# Design review: a minibinder against a bacterial methyltransferase type 11 domain-containing protein

The site's only phenylalanine sat in a helix, among leucines and lysines. Largely hydrophobic strands and short loops made up the rest of this site on the target, a bacterial methyltransferase type 11 domain-containing protein.

Target sequence: MDIIVLSNVLEHIQNRIDFLKKLSKLSDKFLIRVPMFNRDWITLYKKELGVEWRLDKTHYVEYTLESFTKELKEAGLSIIKYDVKFGEIYSICKVRENNE

Starting minibinder, 70 residues: QKVLIIDDESDTKLALFNAIKEVKKLSGKNSPLVKKLKSYIKEASDSDIFVINIKDFSEEEIMEIIDLLQ

The predicted pose of the binder on its target:
Amino acid sequence: MDIIVLSNVLEHIQNRIDFLKKLSKLSDKFLIRVPMFNRDWITLYKKELGVEWRLDKTHYVEYTLESFTKELKEAGLSIIKYDVKFGEIYSICKVRENNE
Amino acid sequence: QKVLIIDDESDTKLALFNAIKEVKKLSGKNSPLVKKLKSYIKEASDSDIFVINIKDFSEEEIMEIIDLLQ
């Protein structure tokens, strides 16, 4: 595989580290799009109040840039480039060559 | 080499078009990655693009499909 595209996928996967590690055997380059939970103050406030704050009830996770970066690092990936638009992270990622 | 698209959309061309749009924003219109993705669209009638729709499969089934692609 030259490229793996994950568009609004990771938030629906429970075992995300294992999922990404399996995909890394197929390709070293990824295009990944995920929703952010810290997209606005209202979402954060809803979470503190204990009311539904997710964009979709089927999401296991919604991200900050920090939590996304950390999760990718745990899976052996790094972000090459990213942009944040309309409460989502859009990224070009690669498999880290010297990480075991 | 091929492109694997995992997505919640059923339309392979739409998924690829959205991917190209995002790469253009991140890397510019003339990026080698944009050129590669565009070539896959031209060849979409070939078996070079593999799509898994997460609405059609459980997480475990997707893991099994990925294992079969290795």

All structures and binding effects described here were computed, not measured. Each design applied its edits to the working design, the best binder up to that point.

## 1. p.Leu69Val

The edit p.Leu69Val, in the binder's third helix, ranked worse than the start. Valine is shorter than leucine and less suited to helices, but neither binder could be placed reliably on the target, so contacts offered no explanation.

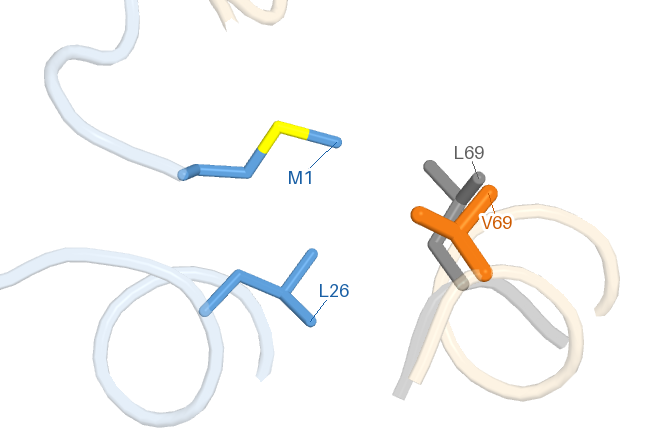
The edit p.Leu69Val, with the old side chain gray, the new one orange, and target Met1 and Leu26 blue. Dashes in these pictures mark polar contacts in a single prediction; the text counts only contacts that most of the models share.

## 2. p.Lys36Arg

In the second helix, p.Lys36Arg left the ranking about the same. The positive charge was conserved, and the binding mode remained uncertain.

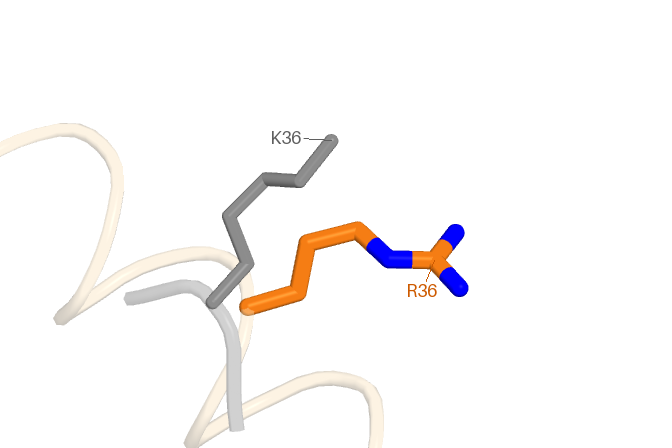
The edit p.Lys36Arg, with the old binder laid onto the new pose and no target residue close enough to draw.

## 3. p.Lys25Arg and p.Glu59His

Together, p.Lys25Arg in the first helix and p.Glu59His in the third ranked worse. The pair kept a positive charge and removed a negative one. No dependable pose explained the loss, and neither edit could be singled out.

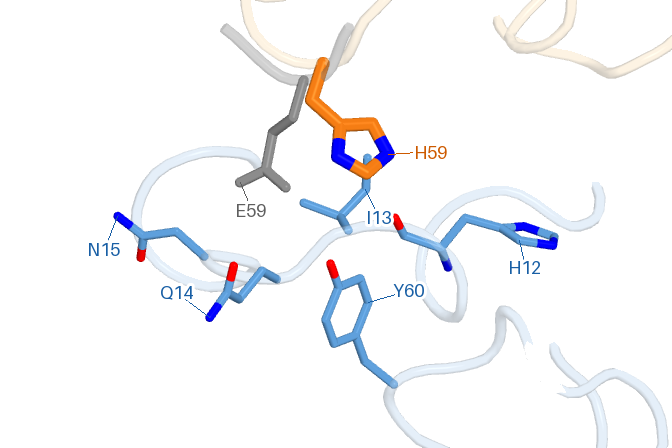
The edit p.Glu59His beside target His12, Ile13, Gln14 and Asn15.

## 4. p.Gln1Ser

At the binder's amino terminus, p.Gln1Ser ranked level with the start. The glutamine's contacts were unknown, whereas the serine hydrogen-bonded to target Asp2. That bond brought no evident benefit, and the edit was dropped.

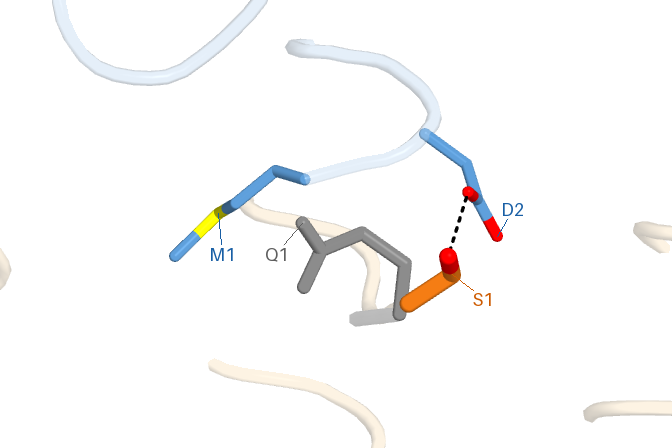
The edit p.Gln1Ser beside target Met1 and Asp2.

## 5. p.Lys2Tyr and p.Glu22Leu

Combining p.Lys2Tyr in the opening loop with p.Glu22Leu in the first helix made little difference to the ranking. Both edits traded charge for hydrophobic surface, yet the binder's placement stayed unresolved.

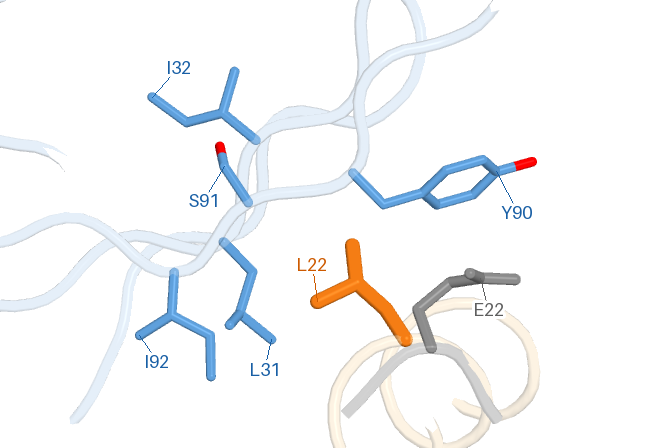
The edit p.Glu22Leu near target Leu31, Ile32, Tyr90 and Ile92.

## 6. p.Asp7Glu

With p.Asp7Glu in the first strand, the design ranked about the same. Lengthening the acidic side chain produced no trustworthy pose, and the start remained the working design.

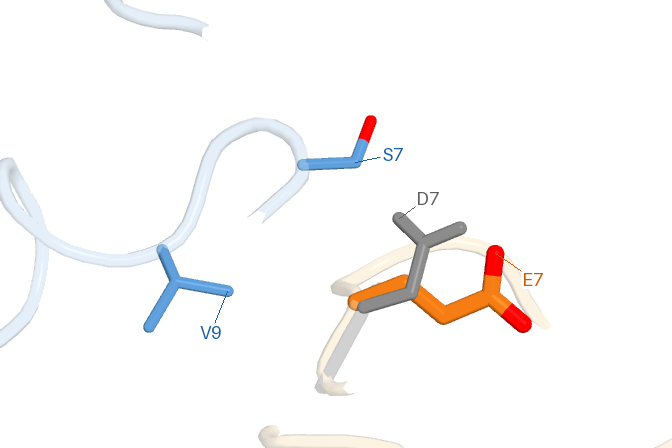
The edit p.Asp7Glu near target Ser7 and Val9.

## 7. p.Glu22Met

The first-helix edit p.Glu22Met was predicted to stabilize the complex and was carried forward. The binder now had a defined position, with its Met22 lying against target Leu31, Arg33 and Tyr90.

Removing a charge from this largely hydrophobic patch probably helped. However, leucine had brought no gain in design 5, so methionine's reach and flexibility may also have mattered, although the second edit in that design clouded the comparison.

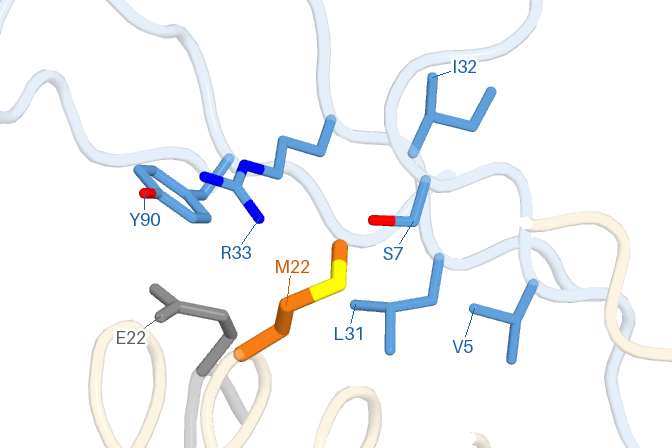
The edit p.Glu22Met among target Val5, Leu31, Arg33 and Tyr90.

## 8. p.Ile6Glu and p.Asp7Asn

The first-strand pair p.Ile6Glu and p.Asp7Asn ranked far worse. Binder Ile6 had formed backbone hydrogen bonds with target Val5 and Ser7 while nestling against Leu6, Val9, Phe19 and Leu23. Binder Asp7 had only grazed target Ser7 and Val9.

The edited binder had no reliable placement. A carboxylate in that hydrophobic pocket was the likeliest cause, though the edits were not separated.

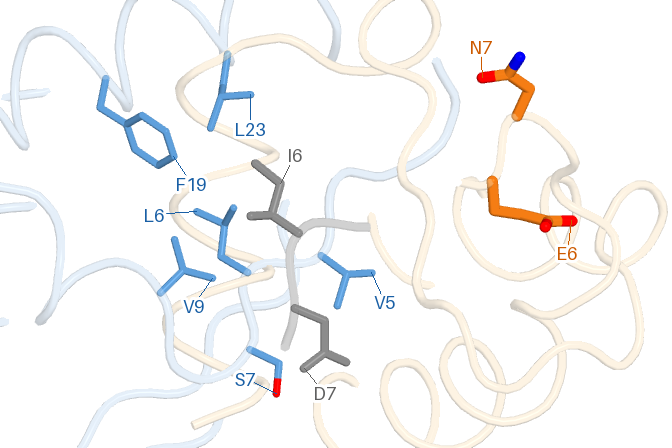
The edits p.Ile6Glu and p.Asp7Asn, laid onto the earlier design's pose, with target Leu6, Val9, Phe19 and Leu23.

## 9. p.Val23Ala and p.Leu26Ile

In the first helix, p.Val23Ala with p.Leu26Ile ranked far better, giving a new working design. Binder Ala23 merely brushed target Leu31, where valine had packed. Binder Ile26 kept leucine's contacts with target Tyr82, Tyr90, Ser91 and Ile92, left Asp83, and packed against Lys81 in place of a backbone hydrogen bond.

Elsewhere, binder Asp7, Met22 and Leu33 gained packing against target Ser7, Val5 and Ile92, respectively, while binder Ile6 lost target Leu23 and binder Ile54 lost target His12. The reshaped helix face may have let the binder settle more snugly onto the target's strands.

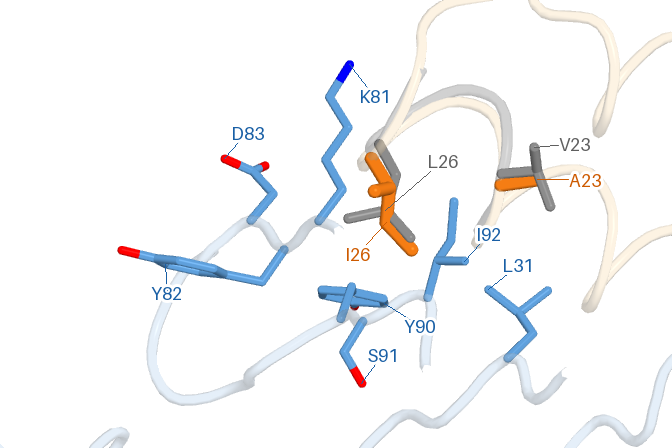
The edits p.Val23Ala and p.Leu26Ile with target Leu31, Lys81, Tyr90 and Ile92.

## 10. p.Glu59Tyr and p.Met63Trp

The third-helix edits p.Glu59Tyr and p.Met63Trp were predicted to destabilize the complex. Binder Glu59 had rested against target Ile13 and Gln14, hydrogen-bonding to the Gln14 and Asn15 backbone and the Asn15 side chain. Tyrosine kept only the Ile13 contact. Binder Trp63 met target Asp18, Phe19 and Lys22 as methionine had, so the lost hydrogen bonds seemed the more plausible cause.

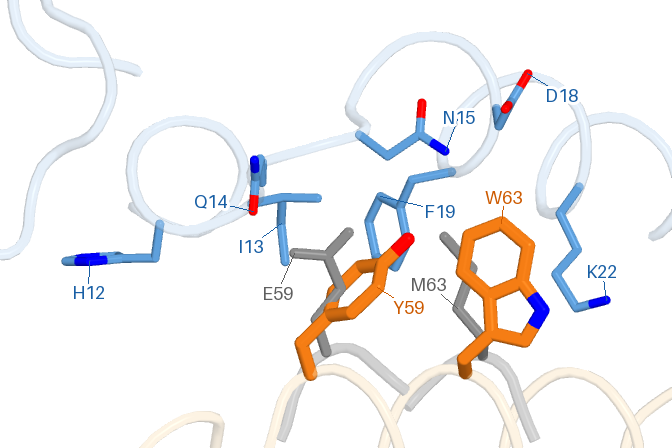
The edits p.Glu59Tyr and p.Met63Trp with target Ile13, Asn15, Phe19 and Lys22.

## 11. p.Glu59Asp

At the same position, p.Glu59Asp ranked worse. Aspartate still reached target Ile13 and the Gln14 backbone but lost the Asn15 bonds and Gln14 packing. New contacts from binder Ile6 to target Phe19 and Leu23 did not compensate. Since the charge was unchanged, this target loop apparently needed glutamate's length.

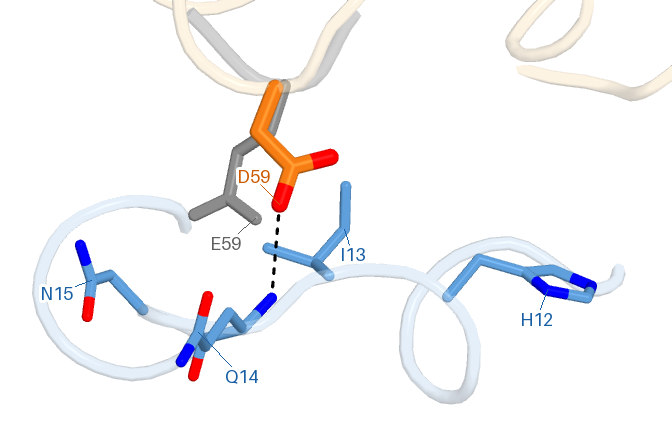
The edit p.Glu59Asp beside target Ile13, Gln14 and Asn15.

## 12. p.Ile54Leu and p.Asp67Trp

Pairing the loop edit p.Ile54Leu with p.Asp67Trp in the third helix was predicted to destabilize the complex greatly. Binder Leu54 kept target Val9 and added His12. Binder Asp67 had formed a salt bridge with target Lys22, whereas tryptophan found no lasting partner.

Binder Glu59 also lost a bond to target Asn15, and binder Gln70 its packing against target Lys25. Removing the salt bridge may have loosened the whole helix, although neither edit was tested alone.

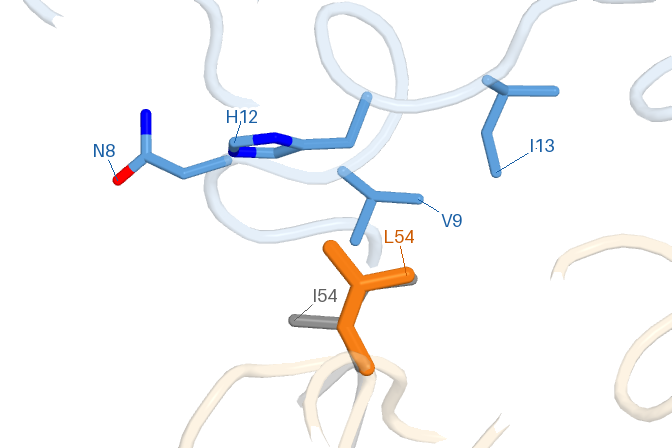
The edit p.Ile54Leu near target Val9 and His12.

## 13. p.Ser27Val

The ranking hardly moved with p.Ser27Val in the first helix. Serine had skimmed target Lys81 and Ile92, and valine packed against Ile92. This added hydrophobic contact showed no advantage and was not kept.

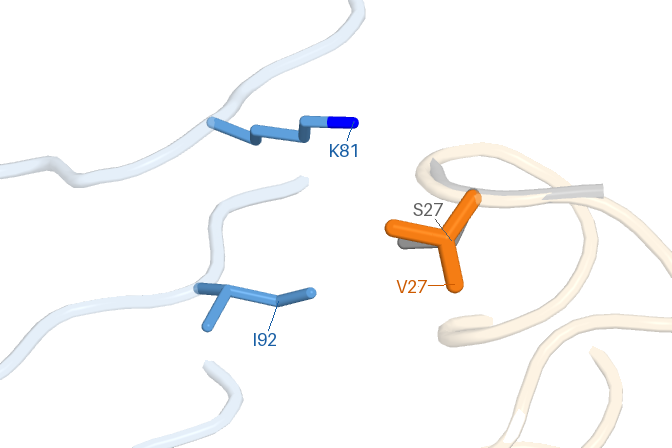
The edit p.Ser27Val beside target Lys81 and Ile92.

## 14. p.Ile6Arg and p.Glu59Tyr

The design carrying p.Ile6Arg in the first strand and p.Glu59Tyr in the third helix ranked far worse. Isoleucine had lain against target Leu6 and Val9, and glutamate had bonded to target Gln14 and Asn15. Without them, no credible pose remained. As in design 8, charge at binder position 6 looked poorly tolerated, though the tyrosine probably contributed.

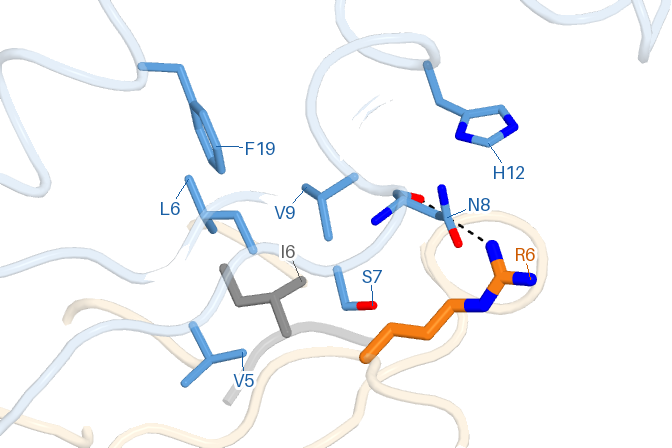
The edit p.Ile6Arg among target Leu6, Val9, His12 and Phe19.

## 15. p.Asp8Glu

In the loop after the first strand, p.Asp8Glu ranked better and joined the working design. Aspartate had made no persistent contact, while the longer glutamate just reached target Ser7 and His12. Such faint contacts did not clearly explain the gain.

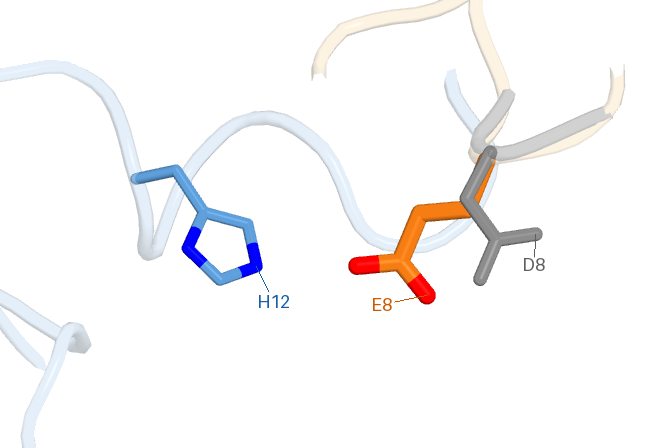
The edit p.Asp8Glu near target His12.

## 16. p.Ile26Leu

The first-helix reversion p.Ile26Leu was predicted to destabilize the complex. Leucine regained its contact with target Asp83 and traded Lys81 packing for the backbone hydrogen bond, while binder Leu33 lost target Ile3. This isolated a benefit of isoleucine, whose branching near the backbone presumably fitted better. The contribution of binder Ala23 remained unknown.

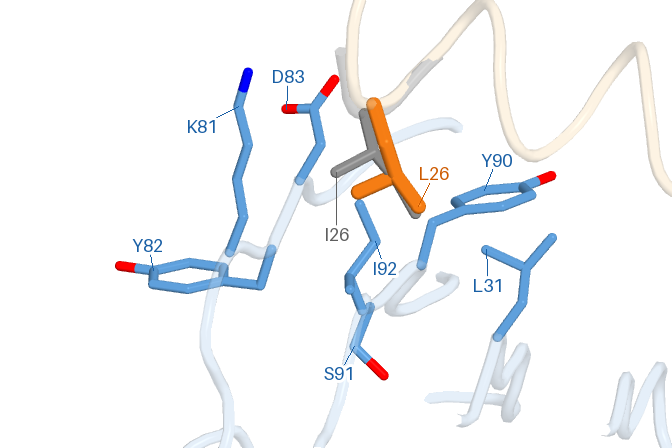
The edit p.Ile26Leu with target Lys81, Asp83, Tyr90 and Ile92.

## 17. p.Lys2Arg and p.Gln70Asn

At the binder's two ends, p.Lys2Arg and p.Gln70Asn ranked about level with the working design. Binder Arg2 kept the backbone pairing with target Asp2 and added packing against Met1. The shorter binder Asn70 held target Leu26 but lost Lys25 and the bond to the Lys22 backbone. These changes were probably minor or offsetting.

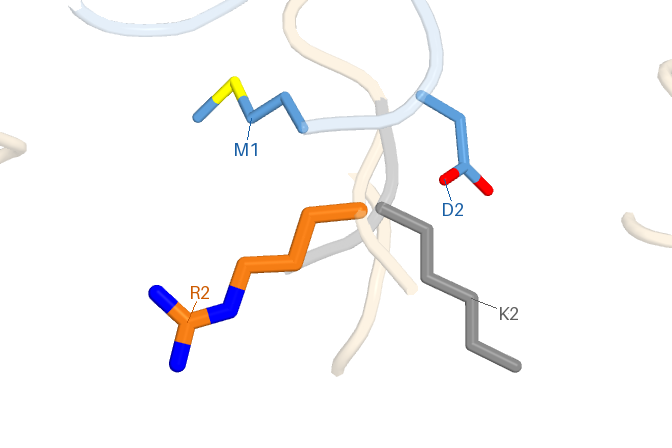
The edit p.Lys2Arg beside target Met1 and Asp2.

## 18. p.Lys25Ser and p.Lys36Arg

Introducing p.Lys25Ser and p.Lys36Arg, in the first and second helices, left the ranking essentially unchanged. Binder Ser25 stayed against target Tyr90 and gained a hydrogen bond to Asp83, while binder Arg36 preserved the salt bridge to target Asp2. Binder Met22 lost target Tyr90 and binder Leu33 lost target Ile3, perhaps cancelling any gain.

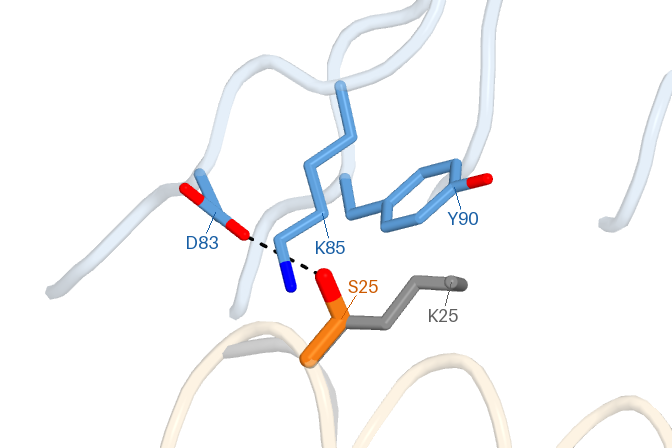
The edit p.Lys25Ser near target Asp83, Lys85 and Tyr90.

## 19. p.Phe50Ile

In the second strand, p.Phe50Ile ranked about the same and was not retained. Phenylalanine had no consistent partner and isoleucine scarcely reached target Met1, suggesting a peripheral position.

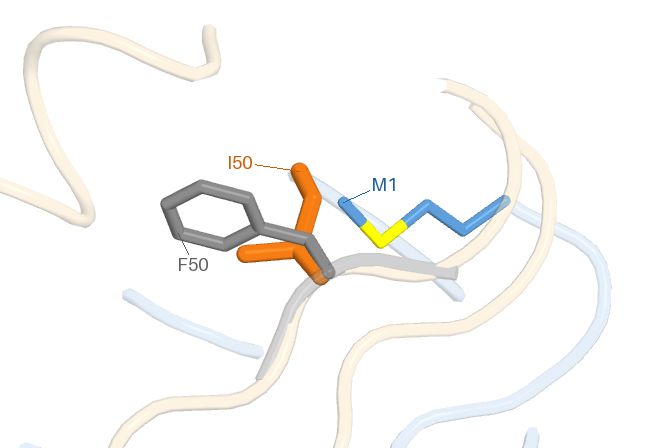
The edit p.Phe50Ile near target Met1.

## The final design and what the target favored

Design 15 was the best overall, carrying p.Asp8Glu, p.Glu22Met, p.Val23Ala and p.Leu26Ile. It ranked far better than the start and had a confidently predicted interface.

Final sequence: QKVLIIDEESDTKLALFNAIKMAKKISGKNSPLVKKLKSYIKEASDSDIFVINIKDFSEEEIMEIIDLLQ

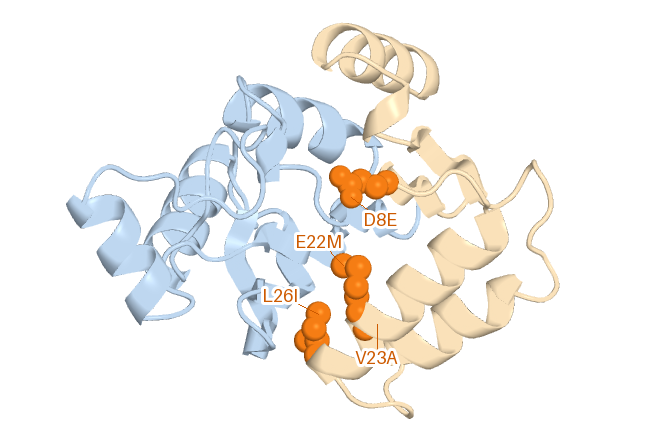
The final complex, with the target pale blue, the binder pale orange and side chains that differ from the start as orange spheres.

The predictions favored a binder strand whose Leu4 and Ile6 paired with the backbone of target Ile3, Val5 and Ser7, with a hydrophobic side chain at position 6 and glutamate nearby at 8. In the first helix, they favored flexible Met22 against target Leu31 and Tyr90, and branched Ile26 against target Tyr90 and Ile92, accompanied by small Ala23.

In the binder's third helix, the modelled interface used long, acidic Glu59 at target Gln14 and Asn15, hydrophobic Ile62, Met63 and Ile66 around target Phe19, and acidic Asp67 opposite target Lys22. The predictions argued against leucine at binder position 26, aspartate at 59 and, in the starting binder, valine at 69. On the less direct evidence of paired edits, they also disfavored charge at 6 and aromatic side chains at 59 or 67.